# Mutating an antibody against subunit F of an archaeal ATP synthase

The target is subunit F of an archaeal A1A0-type ATP synthase: MRIIAIGSRVFVTSFQLAGVKGVKVESSAEALAEINKMGDTSDVGLVLLSDDIGKEIRTQLTTLRAKRPIPLIFELPSPGSKKEKVDYRALLKQILGV

The starting binder is an antibody Fv: VH: QVQLQESGPGLVKPSETLSLTCTVSGFPISSYEWHWVRQAPGKGLEWLGVIYSSGNPKYNTPFTSRLTISVDTSKNQFSLKLSSVTAADTAVYYCARVAKLTFDHWGQGTLVTVSS VL: EIVLTQSPDFQSVTPKEKVTITCRASQSVYVFLHWYQQKPDQSPKLLIKHASTLESGIPSRFSGSGSGTDFTLTINSLEAEDAATYYCQQLDGKSVTFGQGTKLEIK

A model of the two together, with the target as the first chain:
């Protein structure tokens, strides 16, 4: 099972040093299209989604979660959404239980 | 409350550049997606392009060689430039916001006539 | 590019009647199809989002249905102020497309 980060260039780059594949998107519509491709034949188990994108497609994400348990979609703070710099490595460790 | 207002010349000569500005009030332009849509008299809606929050634009295929969309975050404005216009570019031009995958706010529209 | 084809192009209708407008997509757009109303000399106004969800402030006589490629906008009891042009629209992450429009007039 793979882990994919979806978001802005800064967001996805923050996970590349941890070996997480990134999908850079410009829009919430692009993000949704990428998630929809992760149907029955995909080996993606976890999606790390920038929360500025997630809030724009909340209804669609709720529908997807109800229809399919995998991939799990975890929404994380977007870069610059908080005063403090987001420690994405620490957040990823927390999600993975390490 | 979000409001959009188009501004620019209502008359443009053939072969010149059509230039419009959309002024956004009530919300920072650095969020969401900001679009240009036009409507020729008596015709349907035609999507021209978008500028994303990243500052990167995307254009509808027929317009890629003539269209520039840009943003000025300090003025909370985004702009359209369409070069080499002809009578076929006569239309009402709308600016609009996409949020939650829909066009939820539109400007009032401004008629641009291409005529000698 | 996804093409949206509406039917009919024009309809003259009697008040209080039920009106049905269809939109067909050239390929699946799932439920990500939206409906707009445009009155003369006005900007488009969002009516229905995601095939069937009524936008806040829109009268309940409007409803939408469909998924995939075939979508319907219904006005269950037409009122005089519903005379307008109606557009379907999709956004697929690559482009935005609109249907050609359906004009409703009152008999």
């Amino acid at each position: 099972m793979r882990i994919i980060a979806i978001g802005s260039r800064v967001f996805v780059t923050s996970f590349q040093l941890a070996g997480v594949k990134g999908v850079k998107v410009e829009s919430s519509a692009e993000a949704l299209a990428e998630i929809n491709k992760m149907g029955d034949t995909s080996d993606v188990g976890l999606v790390l989604l920038s929360d500025d994108i997630g809030k724009e497609i909340r209804t669609q994400l709720t529908t997807l979660r109800a229809k399919r348990p995998i991939p799990l979609i975890f929404e994380l703070p977007s870069p610059g959404s908080k005063k403090e710099k987001v420690d994405y490595r620490a957040l990823l460790k927390q999600i993975l239980g390490v | 409350q979000v409001q959009l207002q188009e501004s620019g010349p209502g008359l443009v000569k053939p072969s010149e550049t059509l230039s419009l500005t959309c002024t956004v009030s009530g919300f920072p332009i650095s969020s969401y997606e900001w679009h240009w849509v036009r409507q020729a008299p008596g015709k349907g809606l035609e999507w021209l392009g978008v500028i994303y929050s990243s500052g990167n634009p995307k254009y509808n295929t027929p317009f890629t060689s003539r269209l520039t969309i840009s943003v000025d975050t300090s003025k909370n404005q985004f702009s359209l430039k369409l070069s080499s216009v002809t009578a076929a570019d006569t239309a009402v031009y709308y600016c609009a916001r996409v949020a939650k995958l829909t066009f939820d706010h539109w400007g009032q529209g401004t008629l641009v006539t291409v005529s000698s | 590019e996804i093409v949206l084809t509406q039917s009919p192009d024009f309809q003259s209708v009697t008040p209080k009647e039920k009106v049905t407008i269809t939109c067909r997509a050239s390929q699946s757009v799932y439920v990500f199809l939206h409906w707009y109303q445009q009155k003369p000399d006005q900007s488009p106004k969002l009516l229905i989002k995601h095939a069937s969800t009524l936008e806040s402030g829109i009268p309940s006589r409007f409803s939408g249905s469909g998924s995939g490629t075939d979508f319907t906008l219904t006005i269950n009891s037409l009122e005089a102020e519903d005379a307008a042009t109606y557009y379907c629209q999709q956004l697929d992450g690559k482009s935005v497309t609109f249907g050609q429009g359906t004009k409703l007039e009152i008999k």

Binder residues are marked HC (heavy chain) or LC (light chain), and numbering runs sequentially along each chain. The antibody sits over target loop residues Glu26 and Ser27 and nearby helical residues, including Ala29, Leu32, Glu56, Ile57 and Gln60. The site thus mixes acidic and polar groups with small hydrophobic surfaces.

All structures and outcomes here come from computation, not from experiment. Each candidate is built on the best design so far, the incumbent, and compared with it.

## LC L91N

LC Leu91 rests against target Ala29. What happens with a polar asparagine of similar size?

Predicted binding is essentially unchanged, and the incumbent stays. Asparagine only grazes Ala29. Elsewhere, HC Lys58 gains a salt bridge to target Glu30 and LC Tyr30 meets target Asn36, while HC Tyr32 loses its packing on target Glu56. These shifts may cancel out.

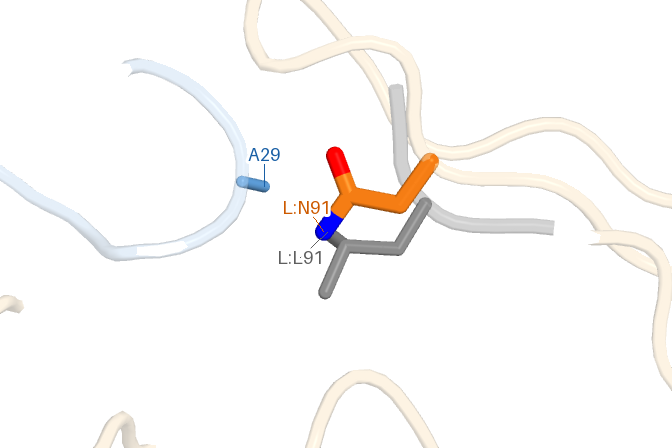
LC L91N beside target Ala29, with the old side chain gray, the new one orange and the target blue. Only one of the repeated predictions is pictured each time, with dashes for its possible hydrogen bonds; the text goes by what most predictions agree on, which may be fewer bonds.

## HC K100Y

HC Lys100 hydrogen-bonds to the backbone of target Lys55, lies against target Glu56, and bonds to Glu56 through its own backbone. Can tyrosine take its place?

This candidate is predicted to bind worse and is dropped. The tyrosine cannot be placed reliably, but a rigid ring may fit less well beside Glu56 than a flexible, positive chain.

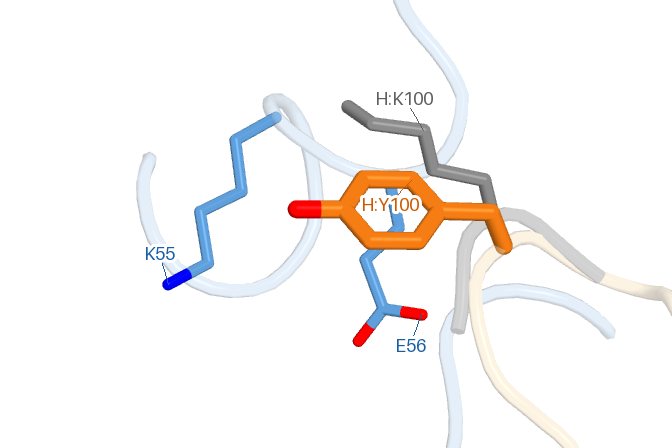
HC K100Y with target Lys55 and Glu56.

## LC F32S

LC Phe32 packs against target Leu32 and Gln60. What does trading its ring for a small serine do?

Computed binding goes up sharply, making this the incumbent. Serine hardly reaches Leu32, LC Tyr30 now packs against target Asn36, and HC Lys100 loses its bond to target Lys55. Phenylalanine may have kept the loop from settling well, so a residue in contact is not necessarily a helpful one.

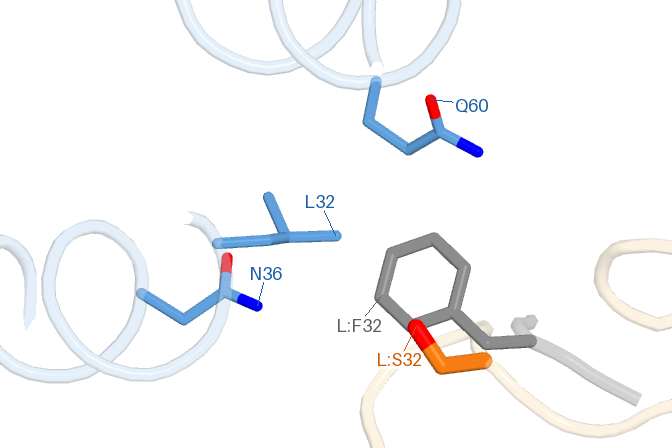
LC F32S with target Leu32, Asn36 and Gln60.

## HC E33I and LC G93V

HC Glu33 brushes target Ser27 and Ser28, while LC Gly93 brushes target Ser27, Ala29 and Glu30. How do branched hydrophobic residues fare at both positions?

The modelled interaction gets much weaker, and neither mutation is kept. Neither new side chain has a dependable position. Valine may crowd a spot suited to glycine, or the glutamate may be missed, and this pair cannot separate the two.

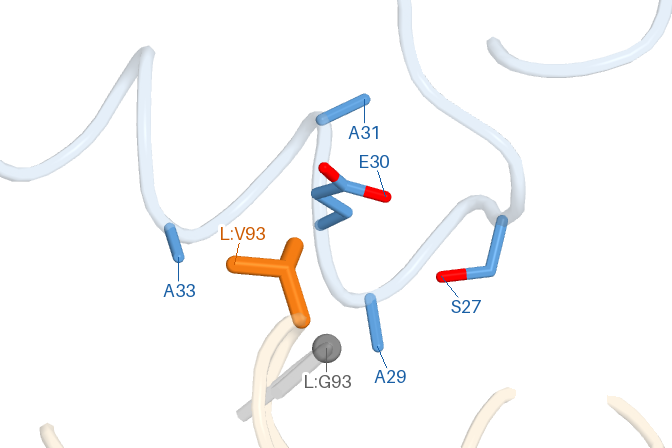
LC G93V laid onto the incumbent's pose, near target Ser27, Ala29, Glu30 and Ala33.

## LC H50Y

LC His50 forms a hydrogen bond with target Gln60. Does tyrosine, a larger polar ring, serve the same purpose?

Predicted binding is reduced, so histidine stays. Tyrosine leans on Gln60 without the hydrogen bond, and that packing probably does not repay the loss.

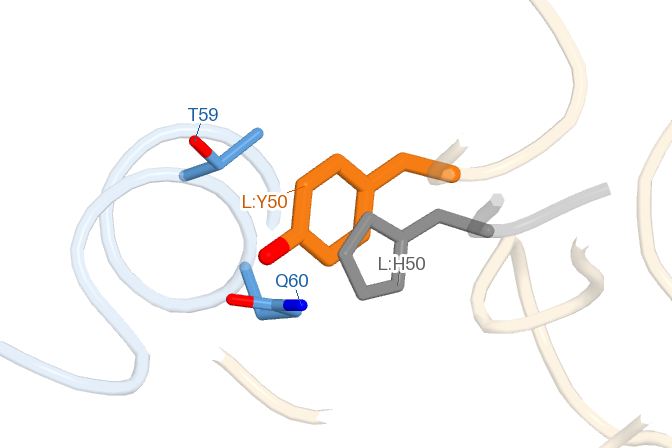
LC H50Y with target Thr59 and Gln60.

## HC K100V

HC Lys100 still lies along target Glu56 and bonds to it through the binder's backbone. Is a short valine enough here?

Computed binding falls steeply, and lysine is retained. Valine's placement is uncertain. Like tyrosine, it lacks lysine's flexible reach and positive charge, either of which may matter beside an acid.

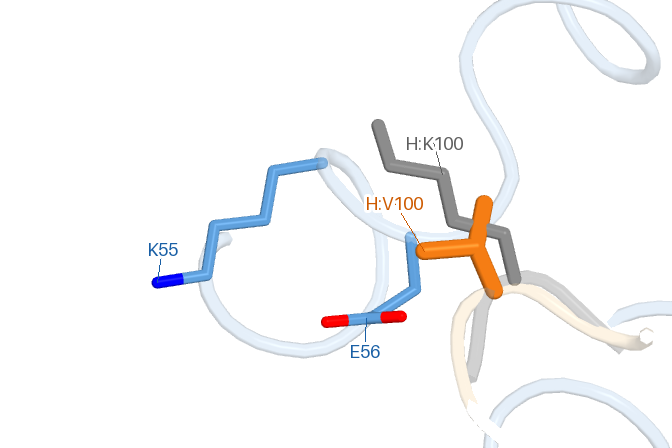
HC K100V with target Lys55 and Glu56.

## HC S54R and LC G93L

HC Ser54 hydrogen-bonds to target Glu26, and LC Gly93 lies close to target Ala29 and Glu30. What follows from putting arginine by Glu26 and leucine in place of glycine?

The pair is predicted to bind far worse and is discarded. Neither side chain is placed with confidence. Both add considerable bulk, so crowding is plausible, though either mutation could be responsible.

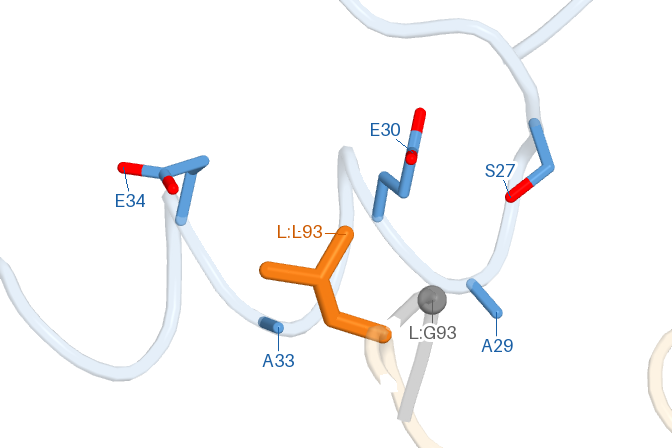
LC G93L with target Ser27, Ala29, Glu30, Ala33 and Glu34.

## HC Y32H and LC L91N

HC Tyr32 now only skims target Glu56, while LC Leu91 rests on target Ala29. How do histidine and asparagine do together?

Predicted binding is improved, and both join the incumbent. HC His32 still skims Glu56 and LC Asn91 packs against Ala29, so the contacts do not explain the gain. L91N alone was neutral, but that was before LC F32S, so the credit stays with the pair.

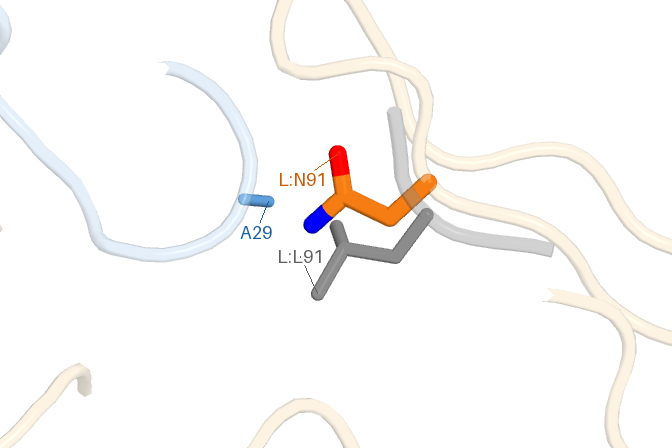
LC L91N, made alongside HC Y32H, with target Ala29.

## HC S54D

The hydroxyl of HC Ser54 can donate a hydrogen bond to its partner, target Glu26. What if aspartate stands there?

Predicted binding is much weaker, and serine remains. No trustworthy geometry emerges for the aspartate, but replacing a donor with a negative charge probably both removes the bond and repels Glu26.

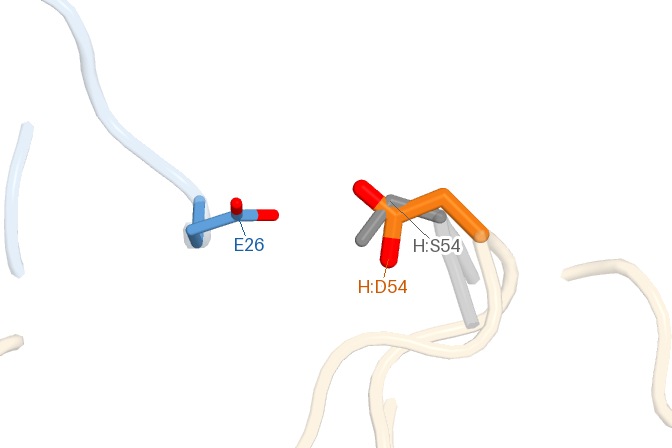
HC S54D laid onto the incumbent's pose, beside target Glu26.

## LC H50R

LC His50 now both touches and hydrogen-bonds to target Gln60. How does a long, charged arginine compare?

Computed binding holds about level, leaving the incumbent in place. Arginine lies against target Thr59 and Gln60 without the bond, while LC Tyr30 gains a hydrogen bond to target Asp40. These additions may supply the compensation that LC H50Y lacked.

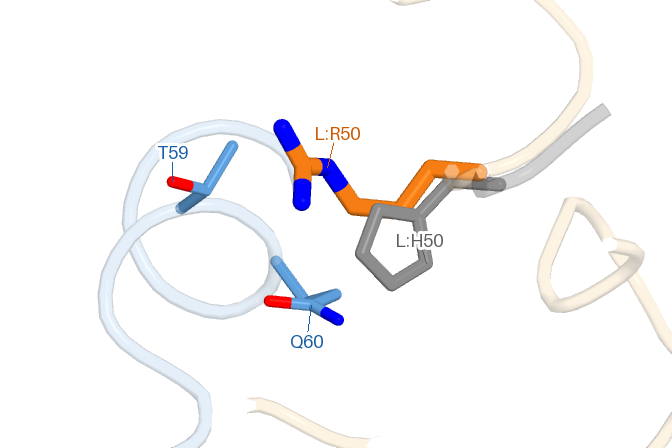
LC H50R with target Thr59 and Gln60.

## LC V31D

LC Val31 makes no lasting contact with the target. Does changing it to aspartate matter?

The modelled interaction gets stronger, and this candidate becomes the incumbent. Aspartate has no steady partner either, so direct contacts offer no explanation. An effect on loop shape or on longer-range electrostatics is possible.

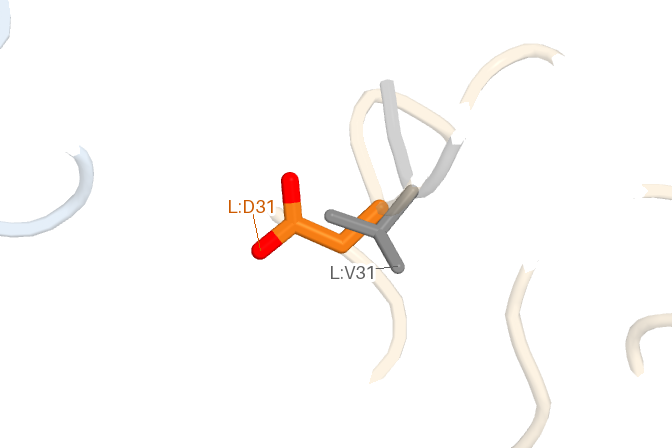
LC V31D, with no target residue near enough to draw.

## HC Y52R and LC Y30L

HC Tyr52 covers target Glu26 and Ser27, while LC Tyr30 lies against target Asn36 and hydrogen-bonds to target Asp40. What happens when arginine and leucine replace these rings?

Computed binding drops a long way, so both tyrosines stay. HC Arg52 forms a salt bridge with target Asp52, and HC Glu33 gains packing on target Ser27 and hydrogen bonding to target Ser28. However, LC Leu30 scarcely reaches Asn36, HC Ser54 loses its bond to Glu26, and HC Asn56 and HC Lys100 lose their packing on target Glu26 and Glu56, respectively. The new polar contacts apparently cannot offset such scattered losses.

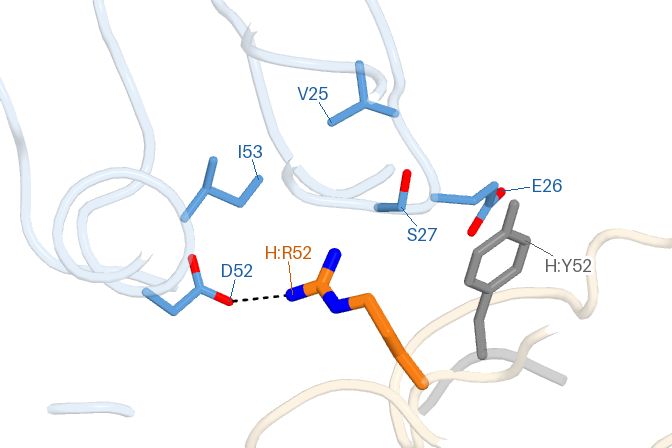
HC Y52R with target Val25, Glu26, Ser27, Asp52 and Ile53.

## LC Y30T

LC Tyr30 spans target Asn36 and Asp40. Can threonine, which also carries a hydroxyl, do that job?

This candidate is predicted to bind much worse and is set aside. Threonine only grazes Asn36 and makes no bond to Asp40. Packing also disappears between HC Asn56 and target Glu26, and between HC Leu101 and target Gln60. Tyrosine's reach seems important, which may also account for part of the loss with LC Y30L.

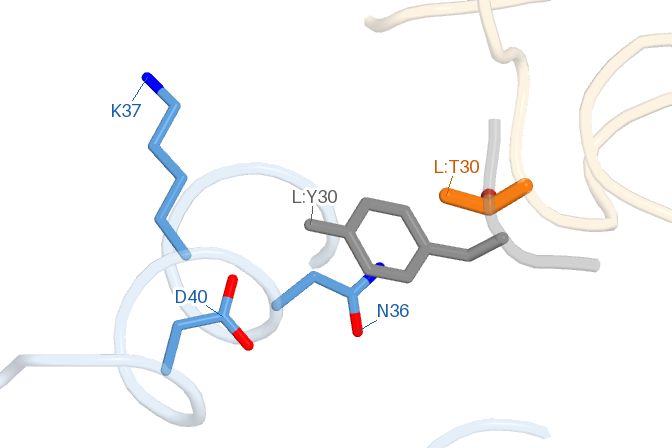
LC Y30T with target Asn36, Lys37 and Asp40.

## LC S32W

LC Ser32 makes only faint contact with target Leu32. What does the largest side chain, tryptophan, do here?

Predicted binding is about the same, and serine is kept. Tryptophan packs against target Leu32, Ala33 and Asn36, and LC Tyr30 gains a hydrogen bond to Asn36. In what may be an even trade, LC His50 and LC Asn91 lose their packing on target Gln60 and Ala29. Since tryptophan is tolerated, size alone cannot explain phenylalanine's poorer showing.

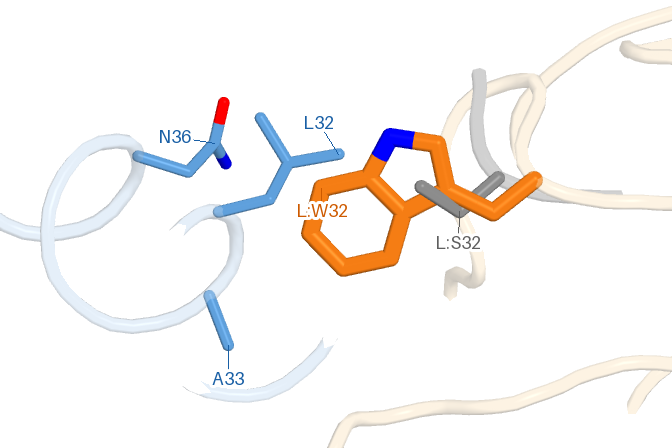
LC S32W with target Leu32, Ala33 and Asn36.

## HC K58R

HC Lys58 just reaches target Glu30. Does arginine's broader charged group make a difference?

The modelled interaction barely changes, so the incumbent stands. Arginine does form a salt bridge with Glu30, but the cost of pulling both charges away from water may offset their attraction.

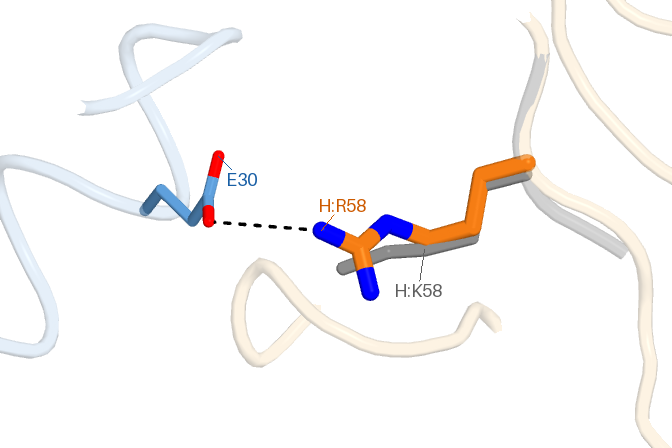
HC K58R with target Glu30.

## HC S30G

HC Ser30 has no consistent partner on the target. What comes of removing its side chain?

Computed binding stays roughly where it was, and the mutation is not adopted. Glycine has no steady contact either, and any added flexibility appears to matter little.

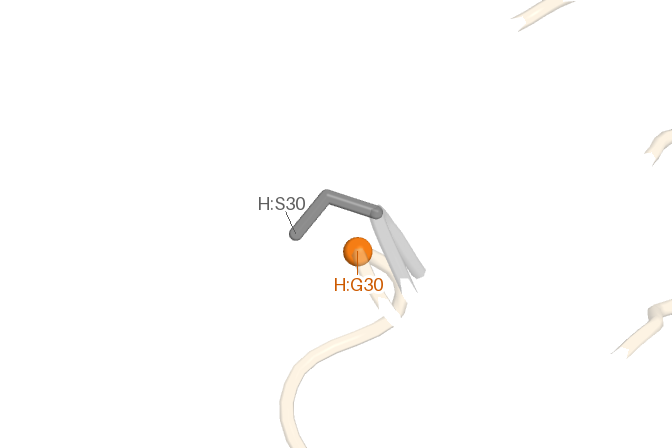
HC S30G, with no target residue close enough to show.

## LC G93N

LC Gly93 lightly touches target Ala29 and Glu30. How does a polar asparagine fare there, with nothing else changed?

Predicted binding is greatly reduced, and glycine stays. Asparagine meets target Ala33, but LC Asn91 loses its packing on Ala29, as does HC Leu101 on target Gln60. A side chain here probably nudges the partners out of register, which would also fit the valine and leucine candidates.

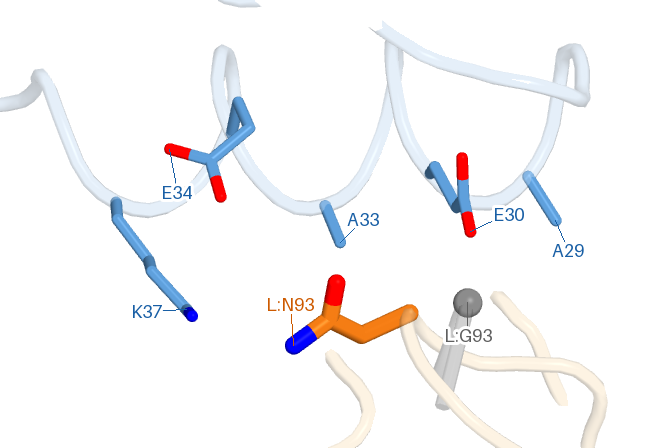
LC G93N with target Ala29, Glu30, Ala33, Glu34 and Lys37.

## What the target wants

The best design carries HC Y32H with LC V31D, F32S and L91N. It is predicted to bind far better than the start, and its interface is modelled with confidence.

Its sequence is: VH: QVQLQESGPGLVKPSETLSLTCTVSGFPISSHEWHWVRQAPGKGLEWLGVIYSSGNPKYNTPFTSRLTISVDTSKNQFSLKLSSVTAADTAVYYCARVAKLTFDHWGQGTLVTVSS VL: EIVLTQSPDFQSVTPKEKVTITCRASQSVYDSLHWYQQKPDQSPKLLIKHASTLESGIPSRFSGSGSGTDFTLTINSLEAEDAATYYCQQNDGKSVTFGQGTKLEIK

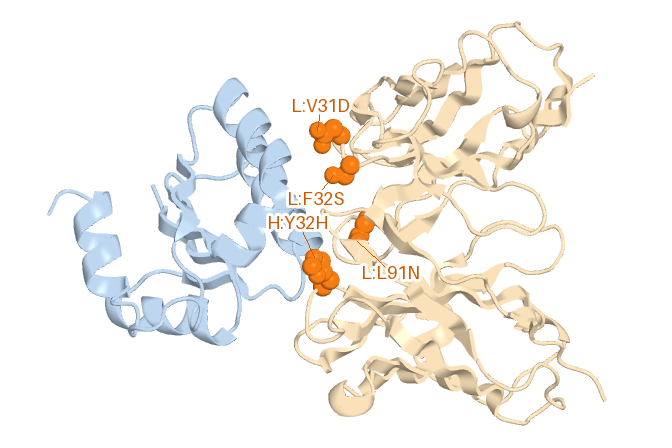
The final complex, with the target pale blue, the binder pale orange and side chains that differ from the start as orange spheres.

The predictions favor hydrogen-bond donors facing the target's acids: HC Ser54 and HC Asn56 at Glu26, the backbone of HC Lys100 at Glu56, and LC Tyr30 at Asp40. They also prefer a long, positive side chain at HC 100 and tyrosine's reach at LC 30. HC Tyr52 covers target Glu26 and Ser27, and hydrophobic HC Leu101, never varied here, lies against target Ser28, Ala29, Ile57 and Gln60. LC Asn91 meets Ala29, while histidine or arginine at LC 50 suits Gln60.

The predictions also favor glycine at LC 93, aspartate over valine at LC 31, and serine or tryptophan over phenylalanine at LC 32. They argue against an acid at HC 54, tyrosine or valine at HC 100, tyrosine at LC 50, and a shorter residue at LC 30. An extra salt bridge or more packing does not by itself raise computed binding, so each new contact should be weighed against what it displaces.